# Side-chain chemistry at a minibinder interface with RelE

This site on the addiction module toxin RelE, from unclassified Candidatus Micrarchaeota, posed a mixed chemical problem. A binder had to cover aliphatic side chains on β-strands and a loop rich in aromatic rings while accommodating the charged and polar groups around them.

Target sequence: MSCLEYQLVFAENFYKQLDKLDHSVRQRLPQIFEKFKQHPKLGKQFHGKWNYYRVRFLNYCLIYTVDDNKLVVLILDVGKRDAIYG

Starting 93-residue minibinder: MKKVRKAAKKLKKAKTPLDKILAADKIIRLIKGTKKGRKTSKFFYREFRKFIRGMDRINKKAGGKSSKKSDKQIKRLEKRLFRRFLKEVAKLL

Predicted complex (target, then binder):
Amino acid sequence: MSCLEYQLVFAENFYKQLDKLDHSVRQRLPQIFEKFKQHPKLGKQFHGKWNYYRVRFLNYCLIYTVDDNKLVVLILDVGKRDAIYG
Amino acid sequence: MKKVRKAAKKLKKAKTPLDKILAADKIIRLIKGTKKGRKTSKFFYREFRKFIRGMDRINKKAGGKSSKKSDKQIKRLEKRLFRRFLKEVAKLL
Repeated sequence: MSCLEYQLVFAENFYKQLDKLDHSVRQRLPQIFEKFKQHPKLGKQFHGKWNYYRVRFLNYCLIYTVDDNKLVVLILDVGKRDAIYG
Repeated sequence: MKKVRKAAKKLKKAKTPLDKILAADKIIRLIKGTKKGRKTSKFFYREFRKFIRGMDRINKKAGGKSSKKSDKQIKRLEKRLFRRFLKEVAKLL
């Protein structure tokens, strides 16, 4: 019983962007979220000390933040890589 | 609008990215019932993506390595994001 488990929280923007995704793209997300519960830092950190992370899947990007003190992963944004990075 | 002011106070006091964004998200939920509130929400999400792009740019210039300089630059970008959002929120009050 030494395994840390993170709670996932979803921002309003994420739901708004999720509605724009094709079904096939949306199908990829549950497996990513399941991994986040124990290993949220599987994604690439934007910068060493900053708790903002990204995961790329297909030509999409998922943006999130991790709070290790509260054991929370807050899912912020999802979209095509070009739409996020412009 | 008392609830919006309270959430804005919480955002000003917040110290972590989680607490800042949760407070901003609370404000968005409270204001989304009006056309002006929805515009303010869209403004925040556009500014948030600008923040993400800026952080990515700073990280690439630093070679992925944290430094006092790159941390300060990103902190300034984050402060600007929430300061600009709160300015737009104040216009609704």

All structures and outcomes here were computed, and remain plausible but untested predictions. Each step modified the baseline, meaning the best design so far, and substitutions were carried forward only where stated. Target residues are labelled as such; all others belong to the binder.

## Polar margins and the strand surface

Step 1 combined Pro17→Asp, Tyr45→His and Glu78→Gln. Pro17 had touched target Tyr52, Glu78 had hydrogen-bonded to it, and Tyr45 in helix 3 had bonded to the target Asn13 backbone. Through these substitutions, predicted affinity rose, and all were carried forward. His45 hydrogen-bonded to target Asp77 and reached target Gln17, while Gln78 kept its bond and added contact with target Trp50. Pairing an imidazole with a carboxylate may have helped, although its contribution was not isolated.

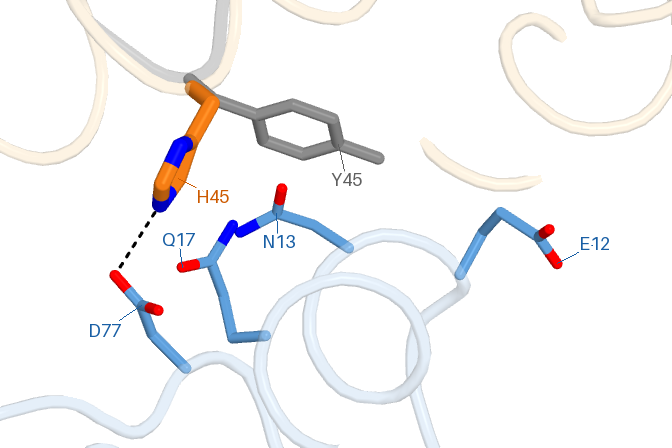
Tyr45→His, with the old side chain gray, the new one orange, and target residues including Asn13, Gln17 and Asp77 blue. Only one of the repeated predictions is pictured each time, with dashes for its possible hydrogen bonds; only those that persist from model to model count as bonds in the text.

Step 2 made Asp19→Asn and Ser70→Arg. Asp19 had formed a salt bridge with target Lys70, and Ser70 a hydrogen bond with target His47. The variant was a weaker predicted binder than the baseline. The bridge became a hydrogen bond, and Arg70 only grazed the histidine. Lost charge pairing or arginine's bulk could have been responsible.

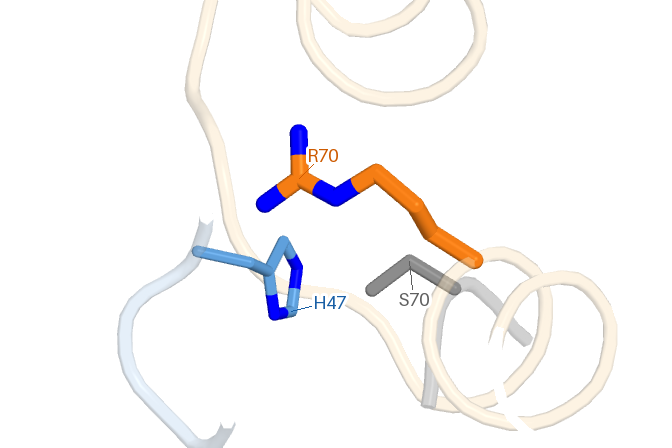
Ser70→Arg beside target His47.

Step 3 introduced Leu18→Gln, Asp25→Phe and Gln78→Phe. In helix 2, Leu18 had covered a patch including target Val72 and Leu74, and Asp25 had bonded to the target Glu12 backbone; Gln78 had bonded to target Tyr52. With these changes, the modelled grip worsened. Gln18 shifted toward target Thr65, and both phenylalanines made nonpolar contacts, which perhaps failed to repay the lost hydrogen bonds.

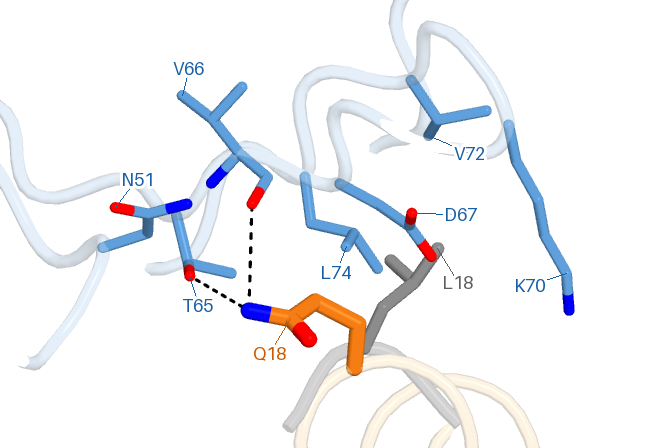
Leu18→Gln among target Thr65, Asp67, Val72 and Leu74.

Step 4 made Arg29→Gln, Arg53→Val and Asp71→Lys. Arg29 had touched target Glu12, Arg53 had bonded to the backbone of target Ala83 and Ile84, and Asp71 had engaged target Lys49 and Trp50. The prediction flagged a large affinity loss. Val53 retained only contact with target Tyr85, and the other replacements scarcely reached the target. Lost backbone bonds and a positive charge near target Lys49 were plausible causes.

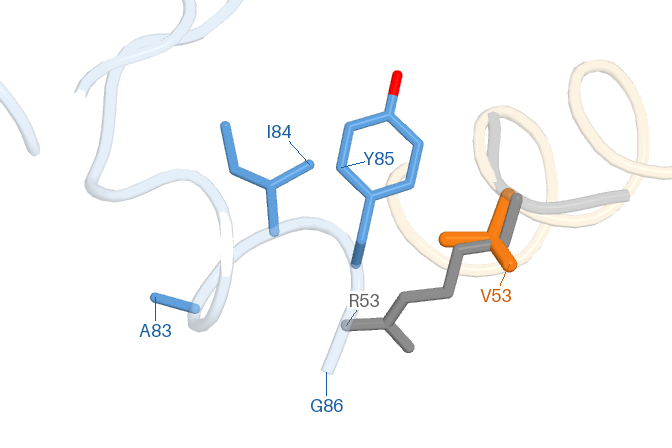
Arg53→Val beside target Ala83, Ile84 and Tyr85.

Step 5 combined Leu18→Arg, His45→Arg and Phe48→Tyr, at positions contacting target Leu74, Asp77 and Ile63, respectively. These made predicted binding weaker. Each of those contacts disappeared, although Arg18 gained a salt bridge to target Asp67. Arg45 lay near target Lys20, so repulsion may have compounded the losses.

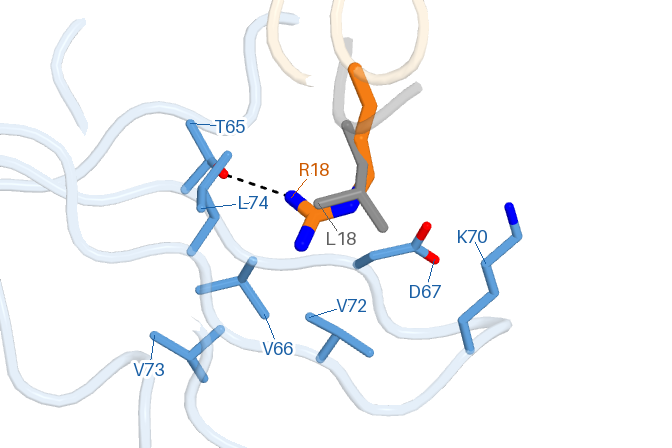
Leu18→Arg among target Asp67, Val72 and Leu74.

## The aromatic loop and the edge around target Asp77

Step 6 made Lys65→Gln, at a loop position brushing target His47, and Lys75→Arg, against target Trp50. Through these changes, computed affinity held steady. Gln65 had no lasting contact, while Arg75 stayed on the indole, which probably accepted either long cationic side chain.

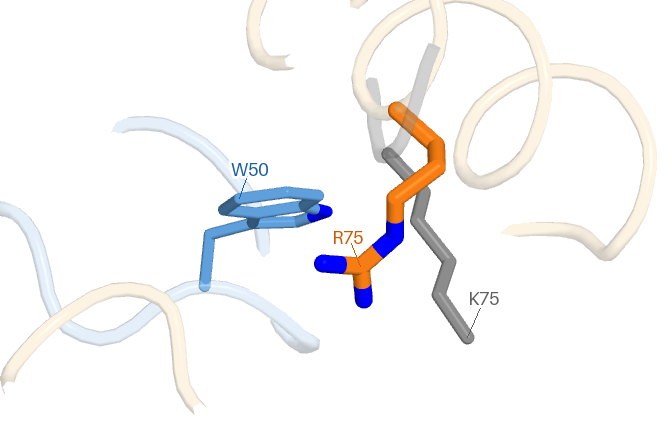
Lys75→Arg beside target Trp50.

Step 7 introduced Arg49→Phe and Ile74→Ser. Arg49 had formed a salt bridge with target Asp77 and bonded to the target Val78 backbone; Ile74 had rested against target His47 and Trp50. The variant was a far weaker predicted binder. Phe49 touched target Ala83 and Ile84, Ser74 kept only the tryptophan contact, and His45 lost its bond to target Asp77. Depriving that carboxylate of partners was probably costly, though the smaller serine may also have contributed.

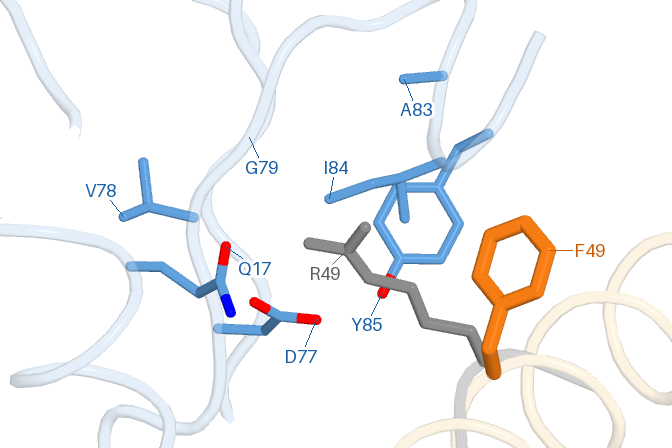
Arg49→Phe near target Asp77, Val78, Ala83 and Ile84.

Step 8 made Ile21→His and Asp71→Asn. Ile21 had lain on target Leu74 and Leu76, while Asp71 had paired with target Lys49 and bonded to target Trp50. With these substitutions, the modelled grip improved, and both entered the baseline. His21 hydrogen-bonded to target Tyr52 while still touching target Leu76, and Asp17 gained a bond to the target Asn51 backbone. Asn71 kept the tryptophan bond without the salt bridge. A polar ring may have suited the boundary between hydroxyl and hydrocarbon, but neither substitution was tested alone.

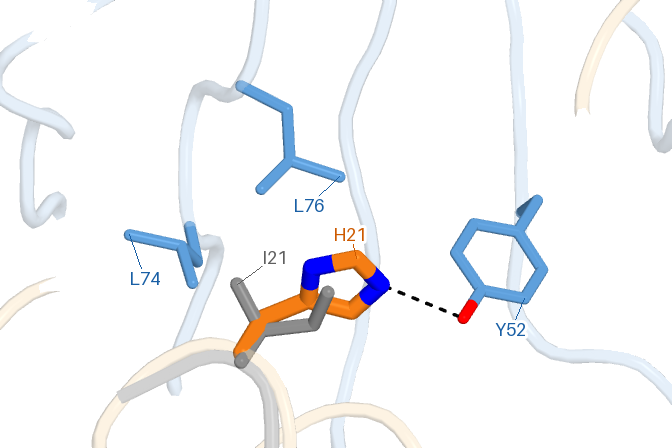
Ile21→His among target Tyr52, Leu74 and Leu76.

## The patch around target Phe46 and the interface rim

Step 9 combined Ile52→Leu, Asn59→Thr and Lys75→Ala. Ile52 had contacted target Phe46 and Ile63, Asn59 had bonded to target His47 and the target Phe46 backbone, and Lys75 had touched target Trp50. The prediction pointed to little change in affinity. Leu52 and Ala75 kept the same partners and Thr59 preserved the backbone bond, which apparently sufficed.

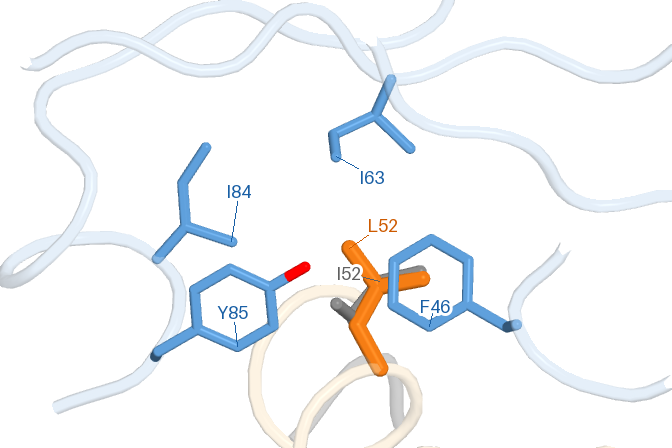
Ile52→Leu beside target Phe46 and Ile63.

Step 10 made Leu18→Thr, over target Val72 and Leu74, and Ser70→Asn, at the hydrogen bond to target His47. These left predicted binding about the same. Thr18 bonded to target Thr65, possibly offsetting lost nonpolar contact. Asn70 hardly met the histidine, suggesting that the serine's bond was dispensable.

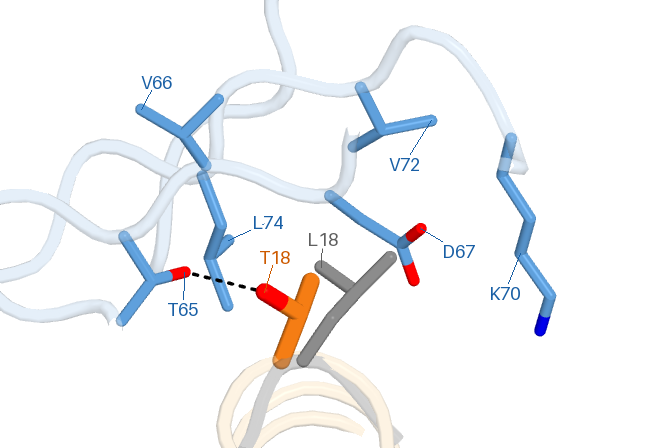
Leu18→Thr among target Thr65, Asp67, Val72 and Leu74.

Step 11 introduced Asp17→Pro, at the bond to the target Asn51 backbone, and Leu18→Val, over target Val72 and Leu74. Through this pair, expected affinity held steady. Pro17 touched target Tyr52 without the bond, and Val18 moved toward target Thr65, Val66 and Asp67. This end of helix 2 seemed to tolerate compact alternatives.

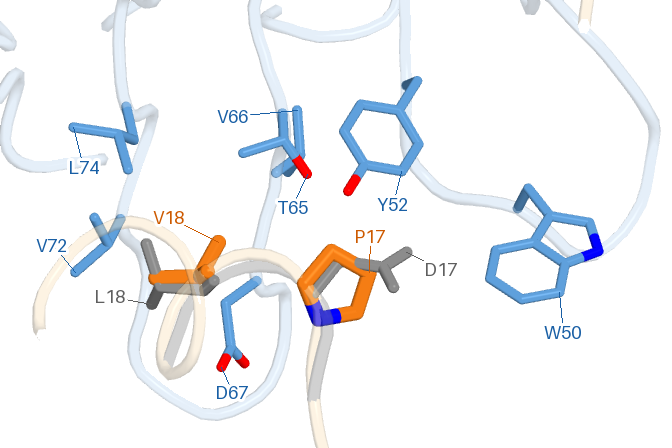
Leu18→Val and Asp17→Pro near target Tyr52, Thr65, Val66 and Asp67.

Step 12 made Leu22→Ile, Ile52→Arg and Ser66→Gln. Leu22 had touched target Leu74, Ile52 target Phe46 and Ile63, and Ser66 target Gly48. The variant was a weaker predicted binder than the baseline. Those contacts persisted, but Arg52 brought charge to a hydrophobic patch, probably at a cost in desolvation.

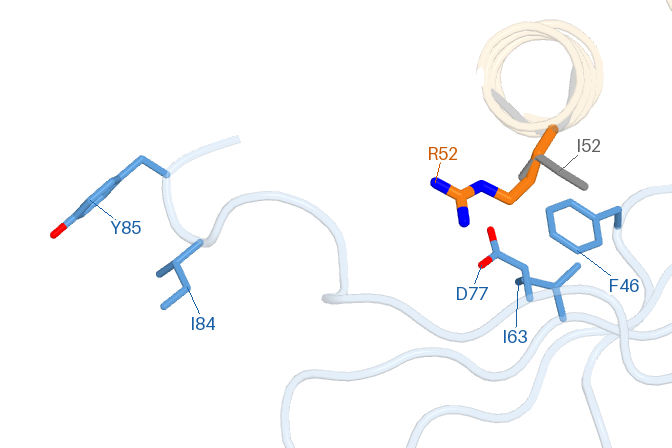
Ile52→Arg near target Phe46, Ile63 and Asp77.

Step 13 combined Asp17→Pro, Gly33→Lys and Asn59→His. Asp17 had bonded to target Asn51 and Asn59 to target Phe46 and His47, whereas Gly33 had no stable partner. With these changes, the modelled grip was about the same. Pro17 again lacked the bond and Lys33 stayed free. His59 reproduced the asparagine's bonds, which likely explained its tolerance.

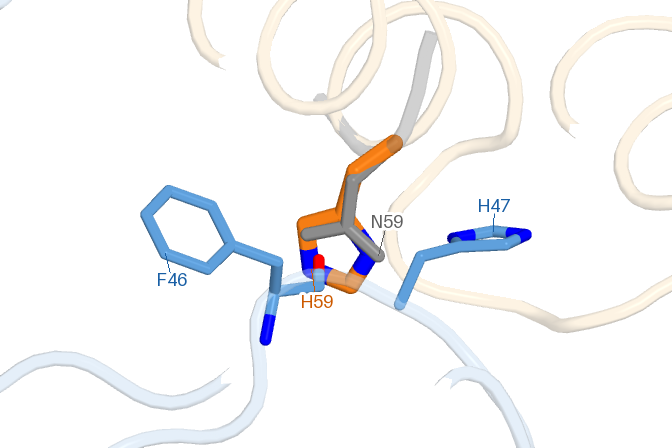
Asn59→His beside target Phe46 and His47.

Step 14 made Asn59→Thr, against target Phe46 and His47, and Ser66→Asp, against target Gly48. The prediction signalled essentially unchanged affinity. Thr59 kept the backbone bond, and Asp66 formed a salt bridge with target Lys49. An ion pair between loops may have gained little over hydration.

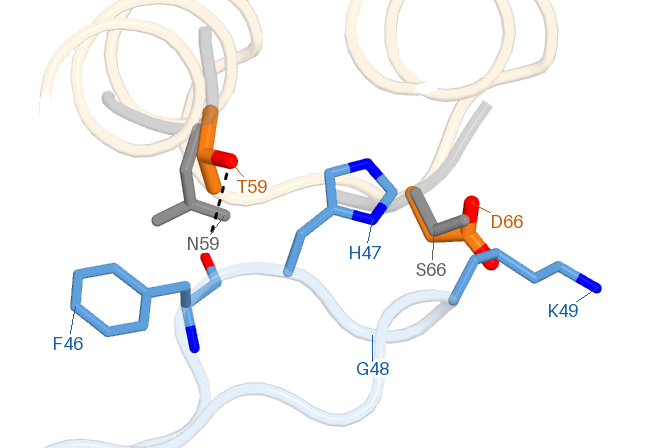
Asn59→Thr and Ser66→Asp along target Phe46, His47, Gly48 and Lys49.

## The binder's helix 3 face and its neighbours

Step 15 introduced His21→Ile and Ile52→Tyr. His21 had bonded to target Tyr52, and Ile52 had sat against target Phe46 and Ile63. The pair made predicted binding weaker. Ile21 regained target Leu74 but could not form the hydrogen bond, while the binder's new tyrosine extended to target Leu76 and Asp77. The missing bond or crowding by the larger ring may have outweighed the added contact.

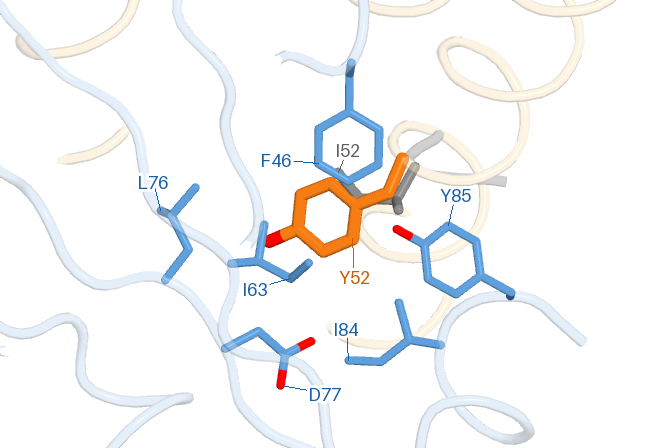
Ile52→Tyr among target Phe46, Ile63, Leu76 and Asp77.

Step 16 made Arg49→Phe, Lys65→Thr and Ser67→His. Arg49 had engaged target Asp77 and Val78, while both loop residues had only skimmed target His47. Through these substitutions, predicted affinity fell. Phe49 touched target Asp77 and Ile84 without polar bonds, and the loop positions remained peripheral. Together with step 7, this implicated the loss of the arginine.

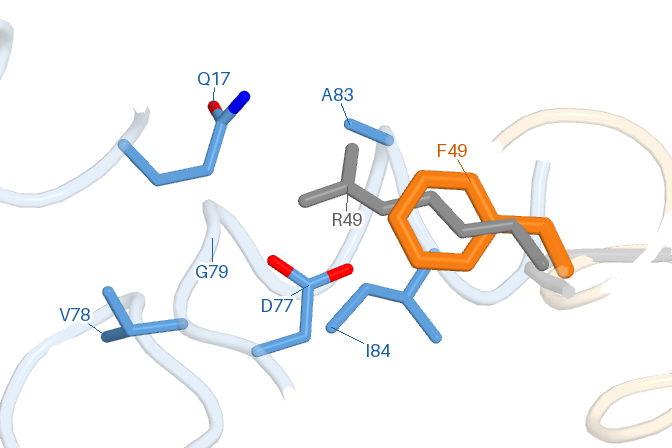
Arg49→Phe beside target Asp77, Val78 and Ile84.

Step 17 combined Ser41→Gly, Asn59→Thr and Lys60→Arg. Ser41 had bonded to target Asn13 and Lys16, and Asn59 to target Phe46 and His47; Lys60 had lacked a consistent partner. The variant was about level with the baseline in predicted binding. Thr59 kept the backbone bond and Arg60 remained unengaged. Gly41 gave up the serine's bonds, suggesting that they contributed little.

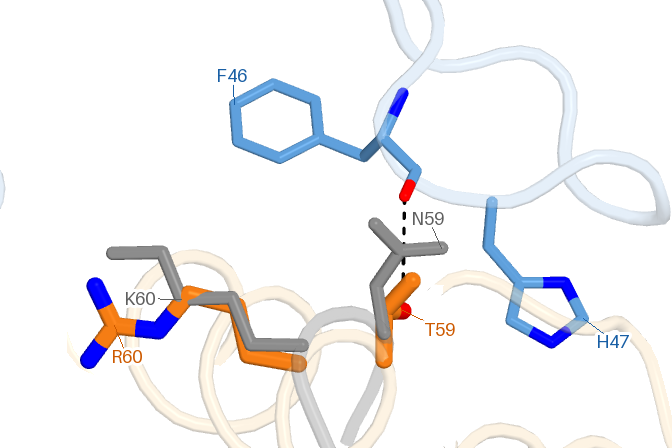
Asn59→Thr and Lys60→Arg, shown with target Phe46 and His47.

## The whole interface

The best design came from step 8 and carried Pro17→Asp, Ile21→His, Tyr45→His, Asp71→Asn and Glu78→Gln. It was predicted to bind far better than the starting design, with a confidently modelled interface.

Final sequence: MKKVRKAAKKLKKAKTDLDKHLAADKIIRLIKGTKKGRKTSKFFHREFRKFIRGMDRINKKAGGKSSKKSNKQIKRLQKRLFRRFLKEVAKLL

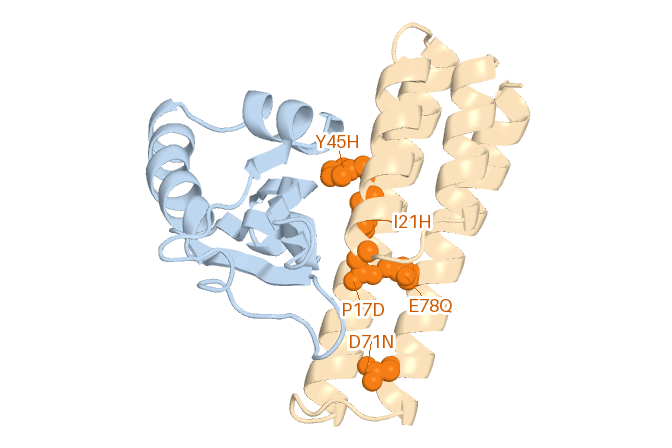
The final complex, with the target pale blue, the binder pale orange, and side chains differing from the start as orange spheres.

Because substitutions came in groups, preferences at single positions remained inferences. In helix 3, the predictions favored Arg49 and His45 as polar partners for target Asp77, Arg53 as a donor to the target Ile84 backbone, and a hydrophobic centre of Phe48 with isoleucine or leucine at 52. On the flanking helices, they favored His21 and Gln78 around target Tyr52, Asn71 and Ile74 against target Trp50, and aspartates at 19 and 25.

Position 18 accepted leucine, valine or threonine, and position 59 accepted asparagine, threonine or histidine, each bonding to the target Phe46 backbone. Changes in the binder's loops brought no evident gain. The predictions disfavored designs with phenylalanine in place of polar residues at 25, 49 or 78, arginine or tyrosine at 52, or positive charge at 18, 45, 70 or 71.